# Mutating a minibinder against YcgF

The target is YcgF, a blue light- and temperature-regulated antirepressor from Alphaproteobacteria.

Target sequence: MNLTRLVYYSQHNPSMSLGVPDLIATCHRNNAALDVTGFLQFNGHSFLQVLEGGRAEVSSLYNRIVTDPRHLNVILIQCCDVRERMFPGWSMGLHEGMDEQTKKVFLRYFSGNTVNPETIGADSLLAALRDLSREMA

Starting minibinder: RKSYVEAIDRDELAAVPDSELRAYAESLVRRYRRMVRERADDGDLTEDEIEEAVANFLGILSLFLSFLQ

Structure prediction before any mutation:
């Protein structure tokens, strides 16, 4: 059984609020979606997300994200087979903010103050997100 | 200073019947609001900033839940 990790960046569409769509998606205990774990970071304008799970399930979720009008300029940063999950206990961990503590975590792995999704190293980004999940818990 | 992370536990979510997903999502929002308010008790956030953070969290949560279809 193979695990796939997918990492992407996108921009929040400013013409669409992050307001409340219907909170009840029709969920039929879709085990495929429940078998996907990950972490989502949002800093007020950009999303960084890690998805881990089966290849078909991760691919399906990514396709829905790309077609979701709340996301613009979706950039795939990594897609690879992995031996183990980085976020195994979370259906989805959510982190919101770009405060001083978040900046300190990012400075461990990056020089400068901007994440450029076209050039960022995936391994460094993953290490930063893992650190955020552990230190912000 | 601690912040929240655990919003959606995998085993907990799997145990929620489809008819109760809205109530479950609302409980996650209440946990997040409580966490944000604890940060505001340190004097860092206004009431408007707390509500903005909660609205952003709800939007992100709604996006995630829509992928469960």
């Amino acid at each position: 059984m193979n695990l796939t990790r997918l990492v992407y960046y996108s921009q929040h569409n400013p013409s669409m609020s992050l307001g409340v769509p219907d909170l009840i998606a029709t969920c039929h205990r879709n085990n495929a979606a429940l078998d996907v774990t990950g972490f989502l970071q949002f800093n007020g304008h950009s999303f960084l997300q890690v998805l881990e799970g089966g290849r078909a399930e991760v691919s399906s979720l990514y396709n829905r994200i790309v077609t979701d009008p709340r996301h613009l300029n979706v950039i795939l940063i990594q897609c690879c087979d992995v031996r183990e999950r980085m976020f195994p206990g979370w259906s989805m961990g959510l982190h919101e903010g770009m405060d001083e503590q978040t900046k300190k975590v990012f400075l461990r792995y990056f020089s400068g103050n901007t994440v450029n999704p076209e050039t960022i190293g995936a391994d460094s980004l993953l290490a930063a997100l893992r650190d955020l999940s552990r230190e912000m818990a | 200073r601690k912040s929240y992370v655990e919003a959606i536990d995998r085993d907990e979510l799997a145990a929620v019947p489809d008819s109760e997903l809205r109530a479950y999502a609302e409980s996650l929002v209440r946990r997040y609001r409580r966490m944000v308010r604890e940060r505001a008790d340190d004097g860092d956030l206004t009431e408007d900033e707390i509500e903005e953070a909660v609205a952003n969290f709800l939007g992100i949560l709604s996006l995630f839940l829509s992928f469960l279809q």

All structures and binding outcomes here are predictions, untested by experiment.

## 1. D9N

D9N is expected to hurt relative to the starting design, which remains the current lead. On the binder's strand, D9 only grazes target G89 and S91, yet the asparagine variant cannot be placed reliably. These light contacts don't explain why losing the charge matters.

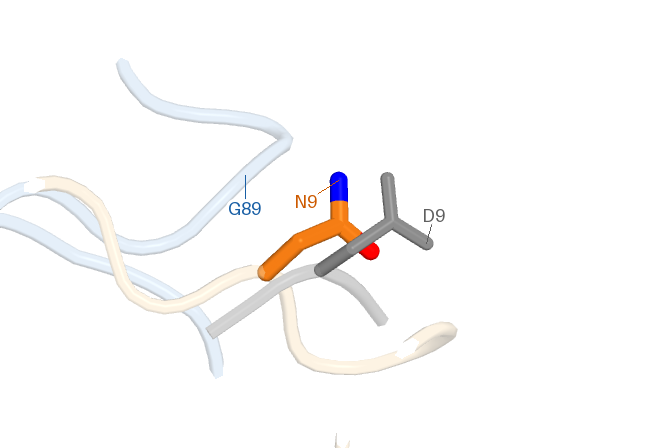
D9N beside target G89, with the old side chain gray, the new one orange and the target blue. The close-ups each come from a single predicted structure, whose polar contacts are dashed; only those that persist from model to model count as bonds in the text.

## 2. Q69I

Q69I, at the binder's C-terminus, is computed to be neutral and is not kept. A backbone hydrogen bond to target R64 gives way to packing against C27. The binder shifts, gaining hydrogen bonds to target M92 and N30 but losing a contact with L23, so the changes may cancel.

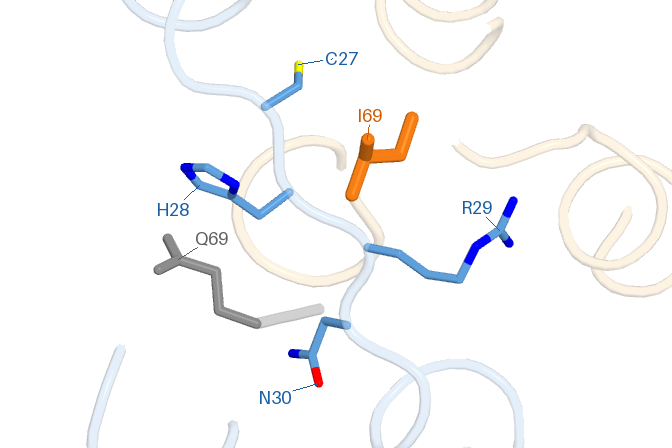
Q69I near target C27 through N30, with the old binder laid onto the new pose.

## 3. Y4I

The Y4I variant is expected to be a weaker binder. The strand's tyrosine lightly brushes target L94, H95 and E96, and with isoleucine no dependable binding mode emerges. Such slight contacts leave the cause unclear.

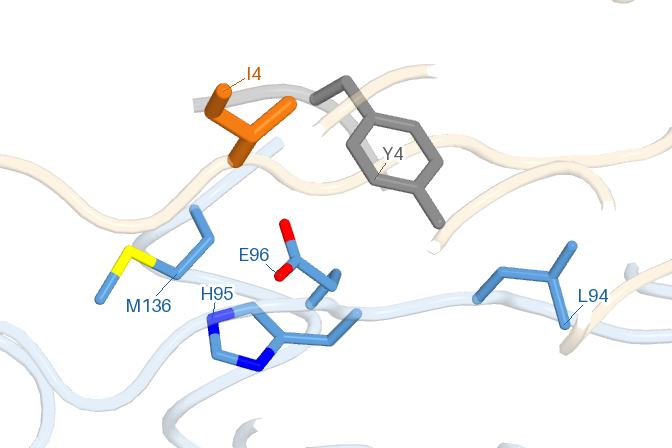
Y4I laid onto the earlier pose, near target L94, H95, E96 and M136.

## 4. L13W

In the first helix, L13W is computed to be unfavorable. The leucine rests against target L34, whereas the tryptophan variant has no clear placement. The large indole may not fit there.

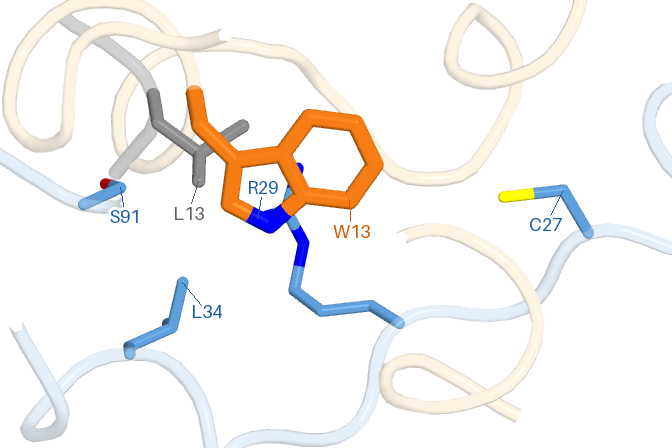
L13W with target C27, R29, L34 and S91.

## 5. Q69M

Q69M is expected to make little difference, so the current lead stays. Methionine keeps the backbone hydrogen bond to target R64 and adds packing against C27, H28 and R29, while binder L58 loses target L23. Extra contacts may be worth little at a potentially mobile chain end.

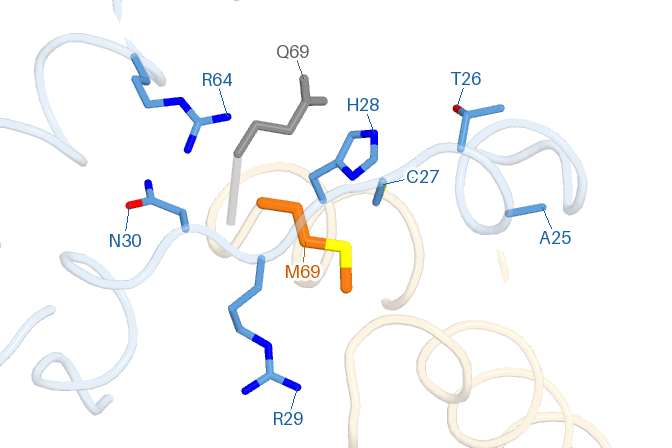
Q69M with target A25 through N30 and R64.

## 6. L63M and F67Y

Together, L63M and F67Y in the third helix are expected to help, and this variant becomes the current lead. Binder L63 touches target R70, while methionine also reaches L18, F47 and H71. Binder Y67 retains the ring's packing against target L61, R64 and I65 and adds hydrogen bonds to D68 and H71. Binder L58 again loses target L23.

A flexible side chain and a hydroxyl with polar partners both plausibly improve the fit, but neither mutation is tested alone.

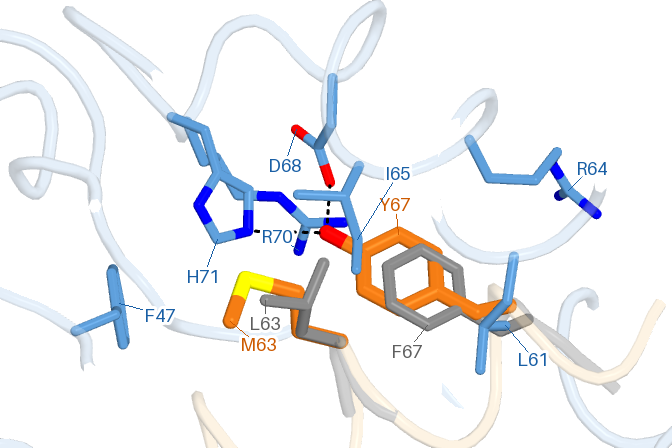
L63M and F67Y among target F47, L61, R64, I65, D68, R70 and H71.

## 7. A7F and I60F

Combining A7F with I60F is expected to hurt badly. In the current lead, strand residue A7 lies against target W90, and third-helix I60 against target F42 and L94. With two phenylalanines, the complex is no longer modelled with confidence. Crowding is a likely cause, though either ring could be responsible.

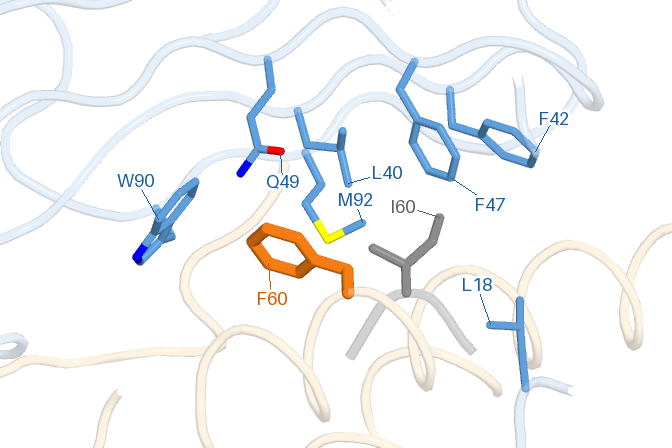
I60F among target L18, L40, F42, F47, W90 and M92.

## 8. L21D and L68A

L21D with L68A is computed to be strongly unfavorable. Binder L21, in the second helix, contacts target C27, and binder L68, in the third, contacts target A33. The variant finds no convincing placement. Charging one leucine's position and shortening the other probably removes useful hydrophobic packing, in unknown shares.

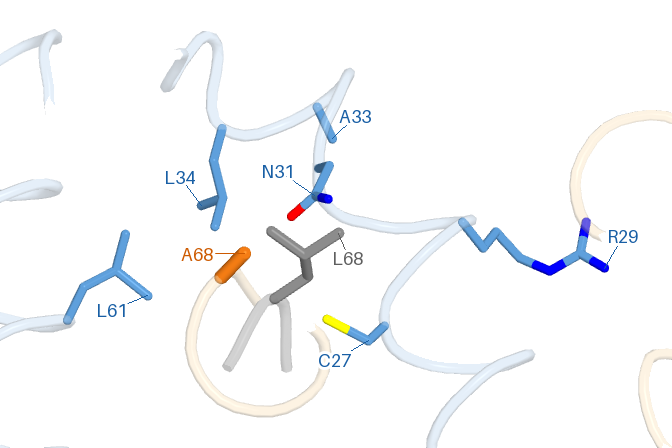
L68A near target C27, R29, A33, L34 and L61.

## 9. R10E

Reversing a first-helix charge with R10E is expected to give a weaker binder. The arginine forms a salt bridge with target D35, contacts T37, G89 and W90, and shares a backbone hydrogen bond with G89. Glutamate only skims target A33 through D35, and binder I8 loses its hold on target S91. Pairing with target D35 apparently outweighs any repulsion from nearby R85.

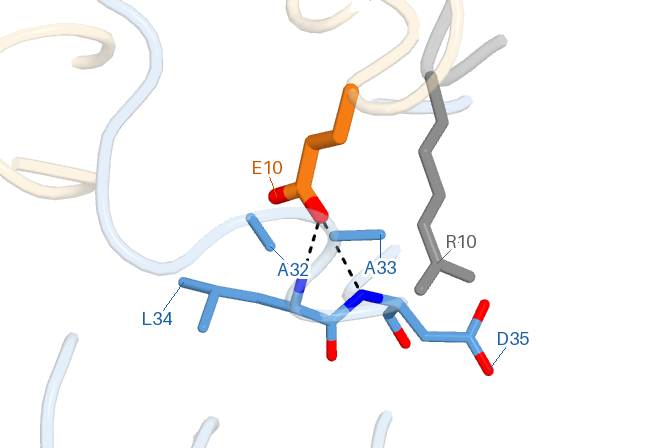
R10E near target A32 through D35, with the old binder laid onto the new pose.

## 10. L58R

L58R is expected to help greatly and joins the current lead. The third-helix leucine touches target V20, while arginine has no consistent partner on the target in this model, so the contacts don't explain the gain. A charged side chain may simply suit a partly exposed position.

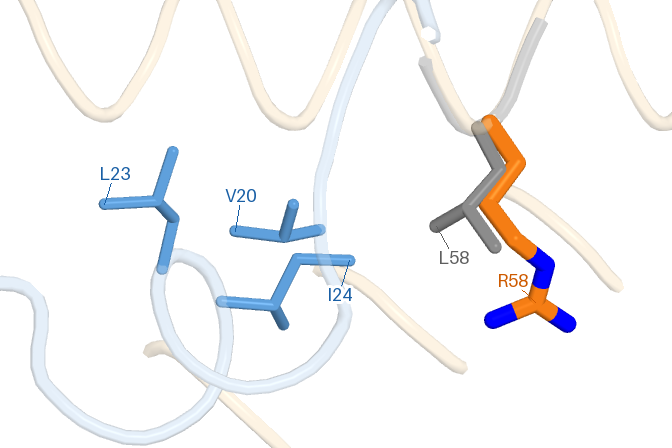
L58R with target V20, L23 and I24.

## 11. A14L

A14L is computed to be about neutral and is left out. On the first helix, leucine turns a glancing contact with target L34 into real packing. Binder A25 and L68 also gain contacts, but binder R10 loses its packing against target T37 and G89, perhaps offsetting them.

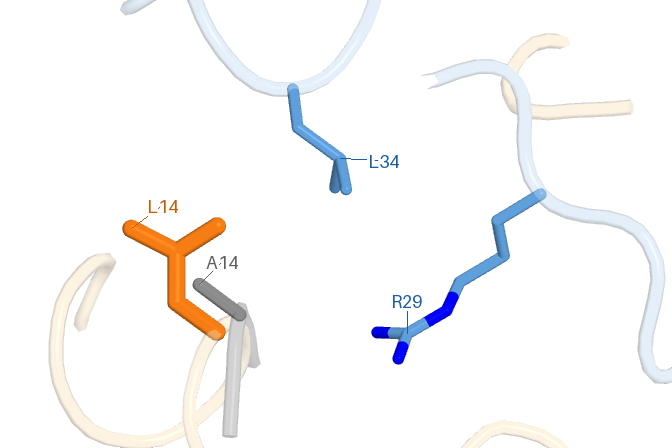
A14L beside target R29 and L34.

## 12. S3V and I8M

A much weaker binder is expected from S3V with I8M. In the N-terminal loop, serine hydrogen-bonds to target M98, D99 and T102, while valine, lacking a hydroxyl, merely brushes M92 and L94. On the strand, binder I8 pairs its backbone with target S91 and M92, whereas methionine pairs with W90. This suggests a slipped strand, which either mutation might cause.

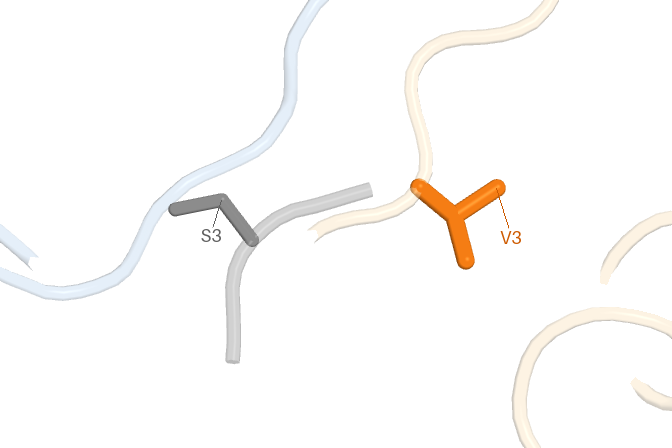
S3V with the old binder laid onto the new pose and no target residue close enough to draw.

## 13. F64M

F64M is expected to hurt substantially. The third-helix phenylalanine covers target S91 and M92, but methionine keeps only M92. Binder S3, I8 and R10 also lose packing, which suggests that the rigid ring helps seat the binder's N-terminal segment.

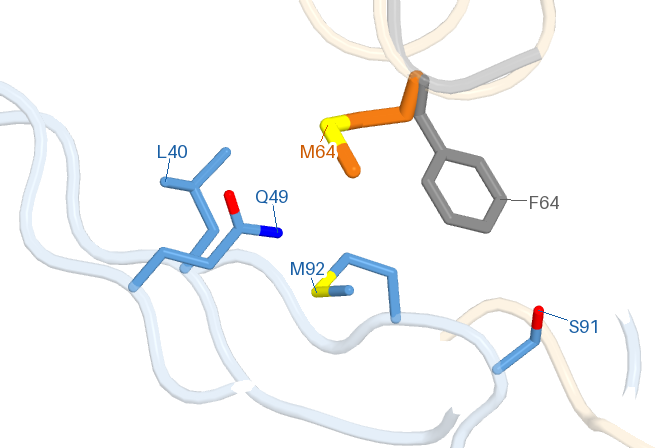
F64M with target L40, Q49, S91 and M92.

## 14. Y4R

Y4R is computed to be highly unfavorable. Arginine keeps the backbone hydrogen bond to target E96 and adds a salt bridge with it. However, binder S3 loses its contact with target G97 and its hydrogen bonds to the M98 and D99 backbone. The new charge pair may cost more next door than it earns.

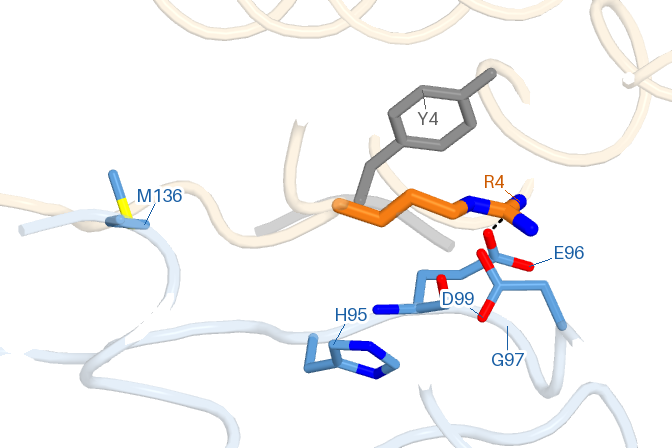
Y4R near target H95, E96, G97, D99 and M136.

## 15. A53H

The A53H variant is expected to be a stronger binder and becomes the current lead. From the third helix, alanine scarcely reaches target E96, while histidine lies against it and forms a hydrogen bond. Binder Y32 also gains a bond to target E96, and binder K2 one to target D99. These gains apparently outweigh binder S3 losing its bonds to the target backbone, so that loss alone probably doesn't explain Y4R.

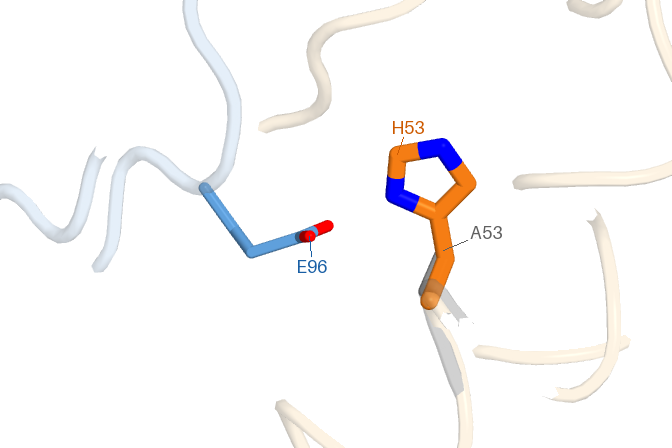
A53H beside target E96.

## 16. A55Q

No real change is expected from A55Q, and it is not carried forward. Neither side chain at this third-helix position engages the target consistently, which fits the neutral outcome.

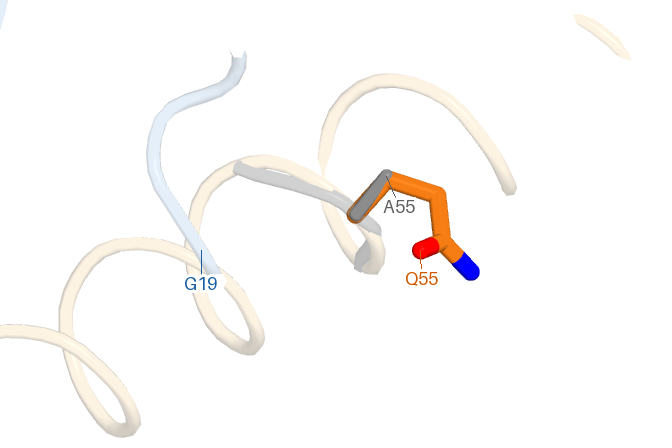
A55Q near target G19.

## 17. V5L and L13M

V5L plus L13M is expected to hurt severely. Binder V5 nestles against target H95, E135 and M136, whereas leucine only skims W90 and M92 through L94. Binder L13 contacts target L34 and makes a backbone hydrogen bond to R29, and methionine keeps neither. Binder K2 and S3 lose contacts too. Both swaps preserve hydrophobicity, so shape probably matters at one or both sites.

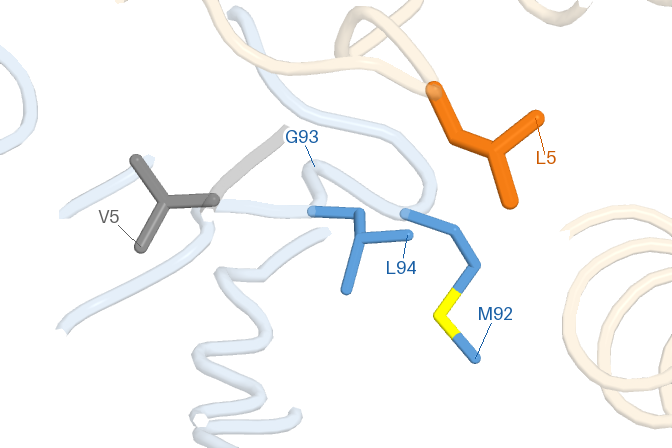
V5L near target M92, G93 and L94, with the old binder laid onto the new pose.

## 18. A7M and R58L

A7M with R58L is computed to be unfavorable. Methionine keeps alanine's contact with target W90 and adds M136. At binder position 58, arginine by now touches target L23, as does leucine. Binder R10 and E26 lose contacts with target G89 and L23, respectively. Undoing the favorable L58R is a plausible cause, but A7M's own effect is unknown.

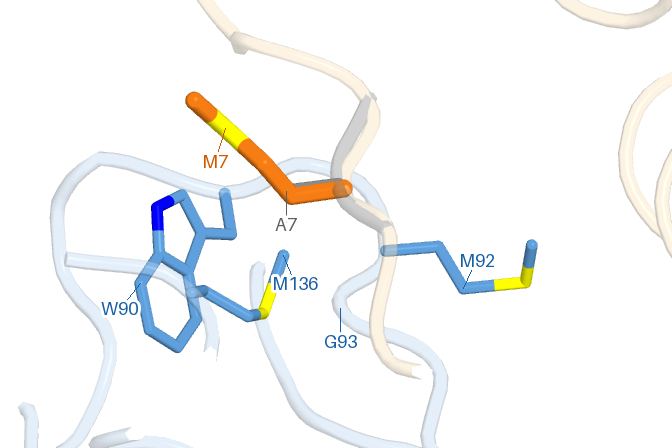
A7M with target W90, M92, G93 and M136.

## 19. E6L

E6L is expected to leave binding about the same, and the current lead stands. Both residues form a backbone hydrogen bond with target L94, which probably explains why this strand position tolerates the swap. Elsewhere, contacts are both gained and lost.

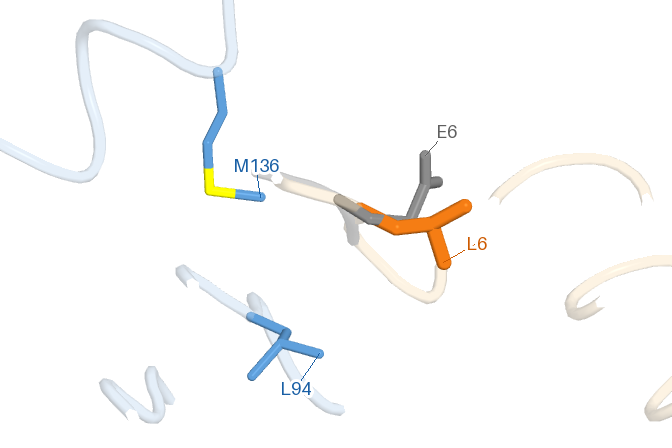
E6L beside target L94 and M136.

## What the predictions favor

The best design carries A53H, L58R, L63M and F67Y. Its interface is modelled with confidence, and it is expected to be a far stronger binder than the start.

Final sequence: RKSYVEAIDRDELAAVPDSELRAYAESLVRRYRRMVRERADDGDLTEDEIEEHVANFRGILSMFLSYLQ

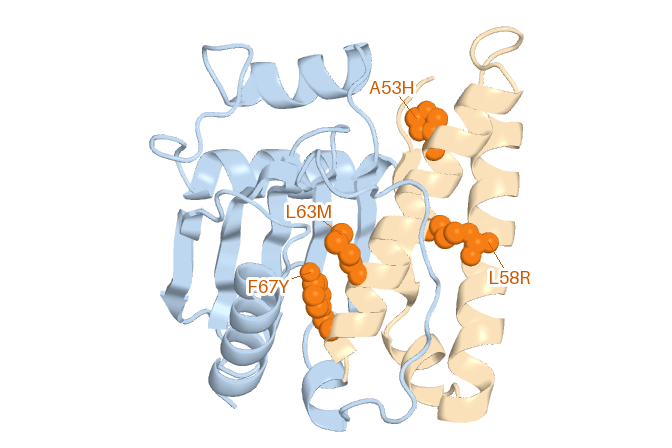
The final complex, with the target pale blue, the binder pale orange and the mutated side chains as orange spheres.

The predictions favor a binder strand whose Y4, E6 and I8 pair through the backbone with target E96, L94, S91 and M92. Around it, they favor keeping binder D9, a hydrogen-bonding S3 near target D99, a positive R10 facing target D35, and L13 against target L34. Tyrosine is preferred over isoleucine or arginine at position 4.

On the binder's third helix, they favor aliphatic I60 and aromatic F64 against target M92, a hydrogen-bonding H53 at target E96, and arginine over leucine at 58. Flexible M63 and hydroxyl-bearing Y67 are favored as a pair, near target F47, D68, R70 and H71.

The predictions argue against reversing the charge at binder position 10, putting tryptophan at 13 or removing the ring at 64. Paired mutations also caution against enlarging 7 and 60, stripping the leucines at 21 and 68, or reshaping 5 and 8. Positions 6, 14, 55 and 69 tolerate the substitutions tried, without predicted benefit.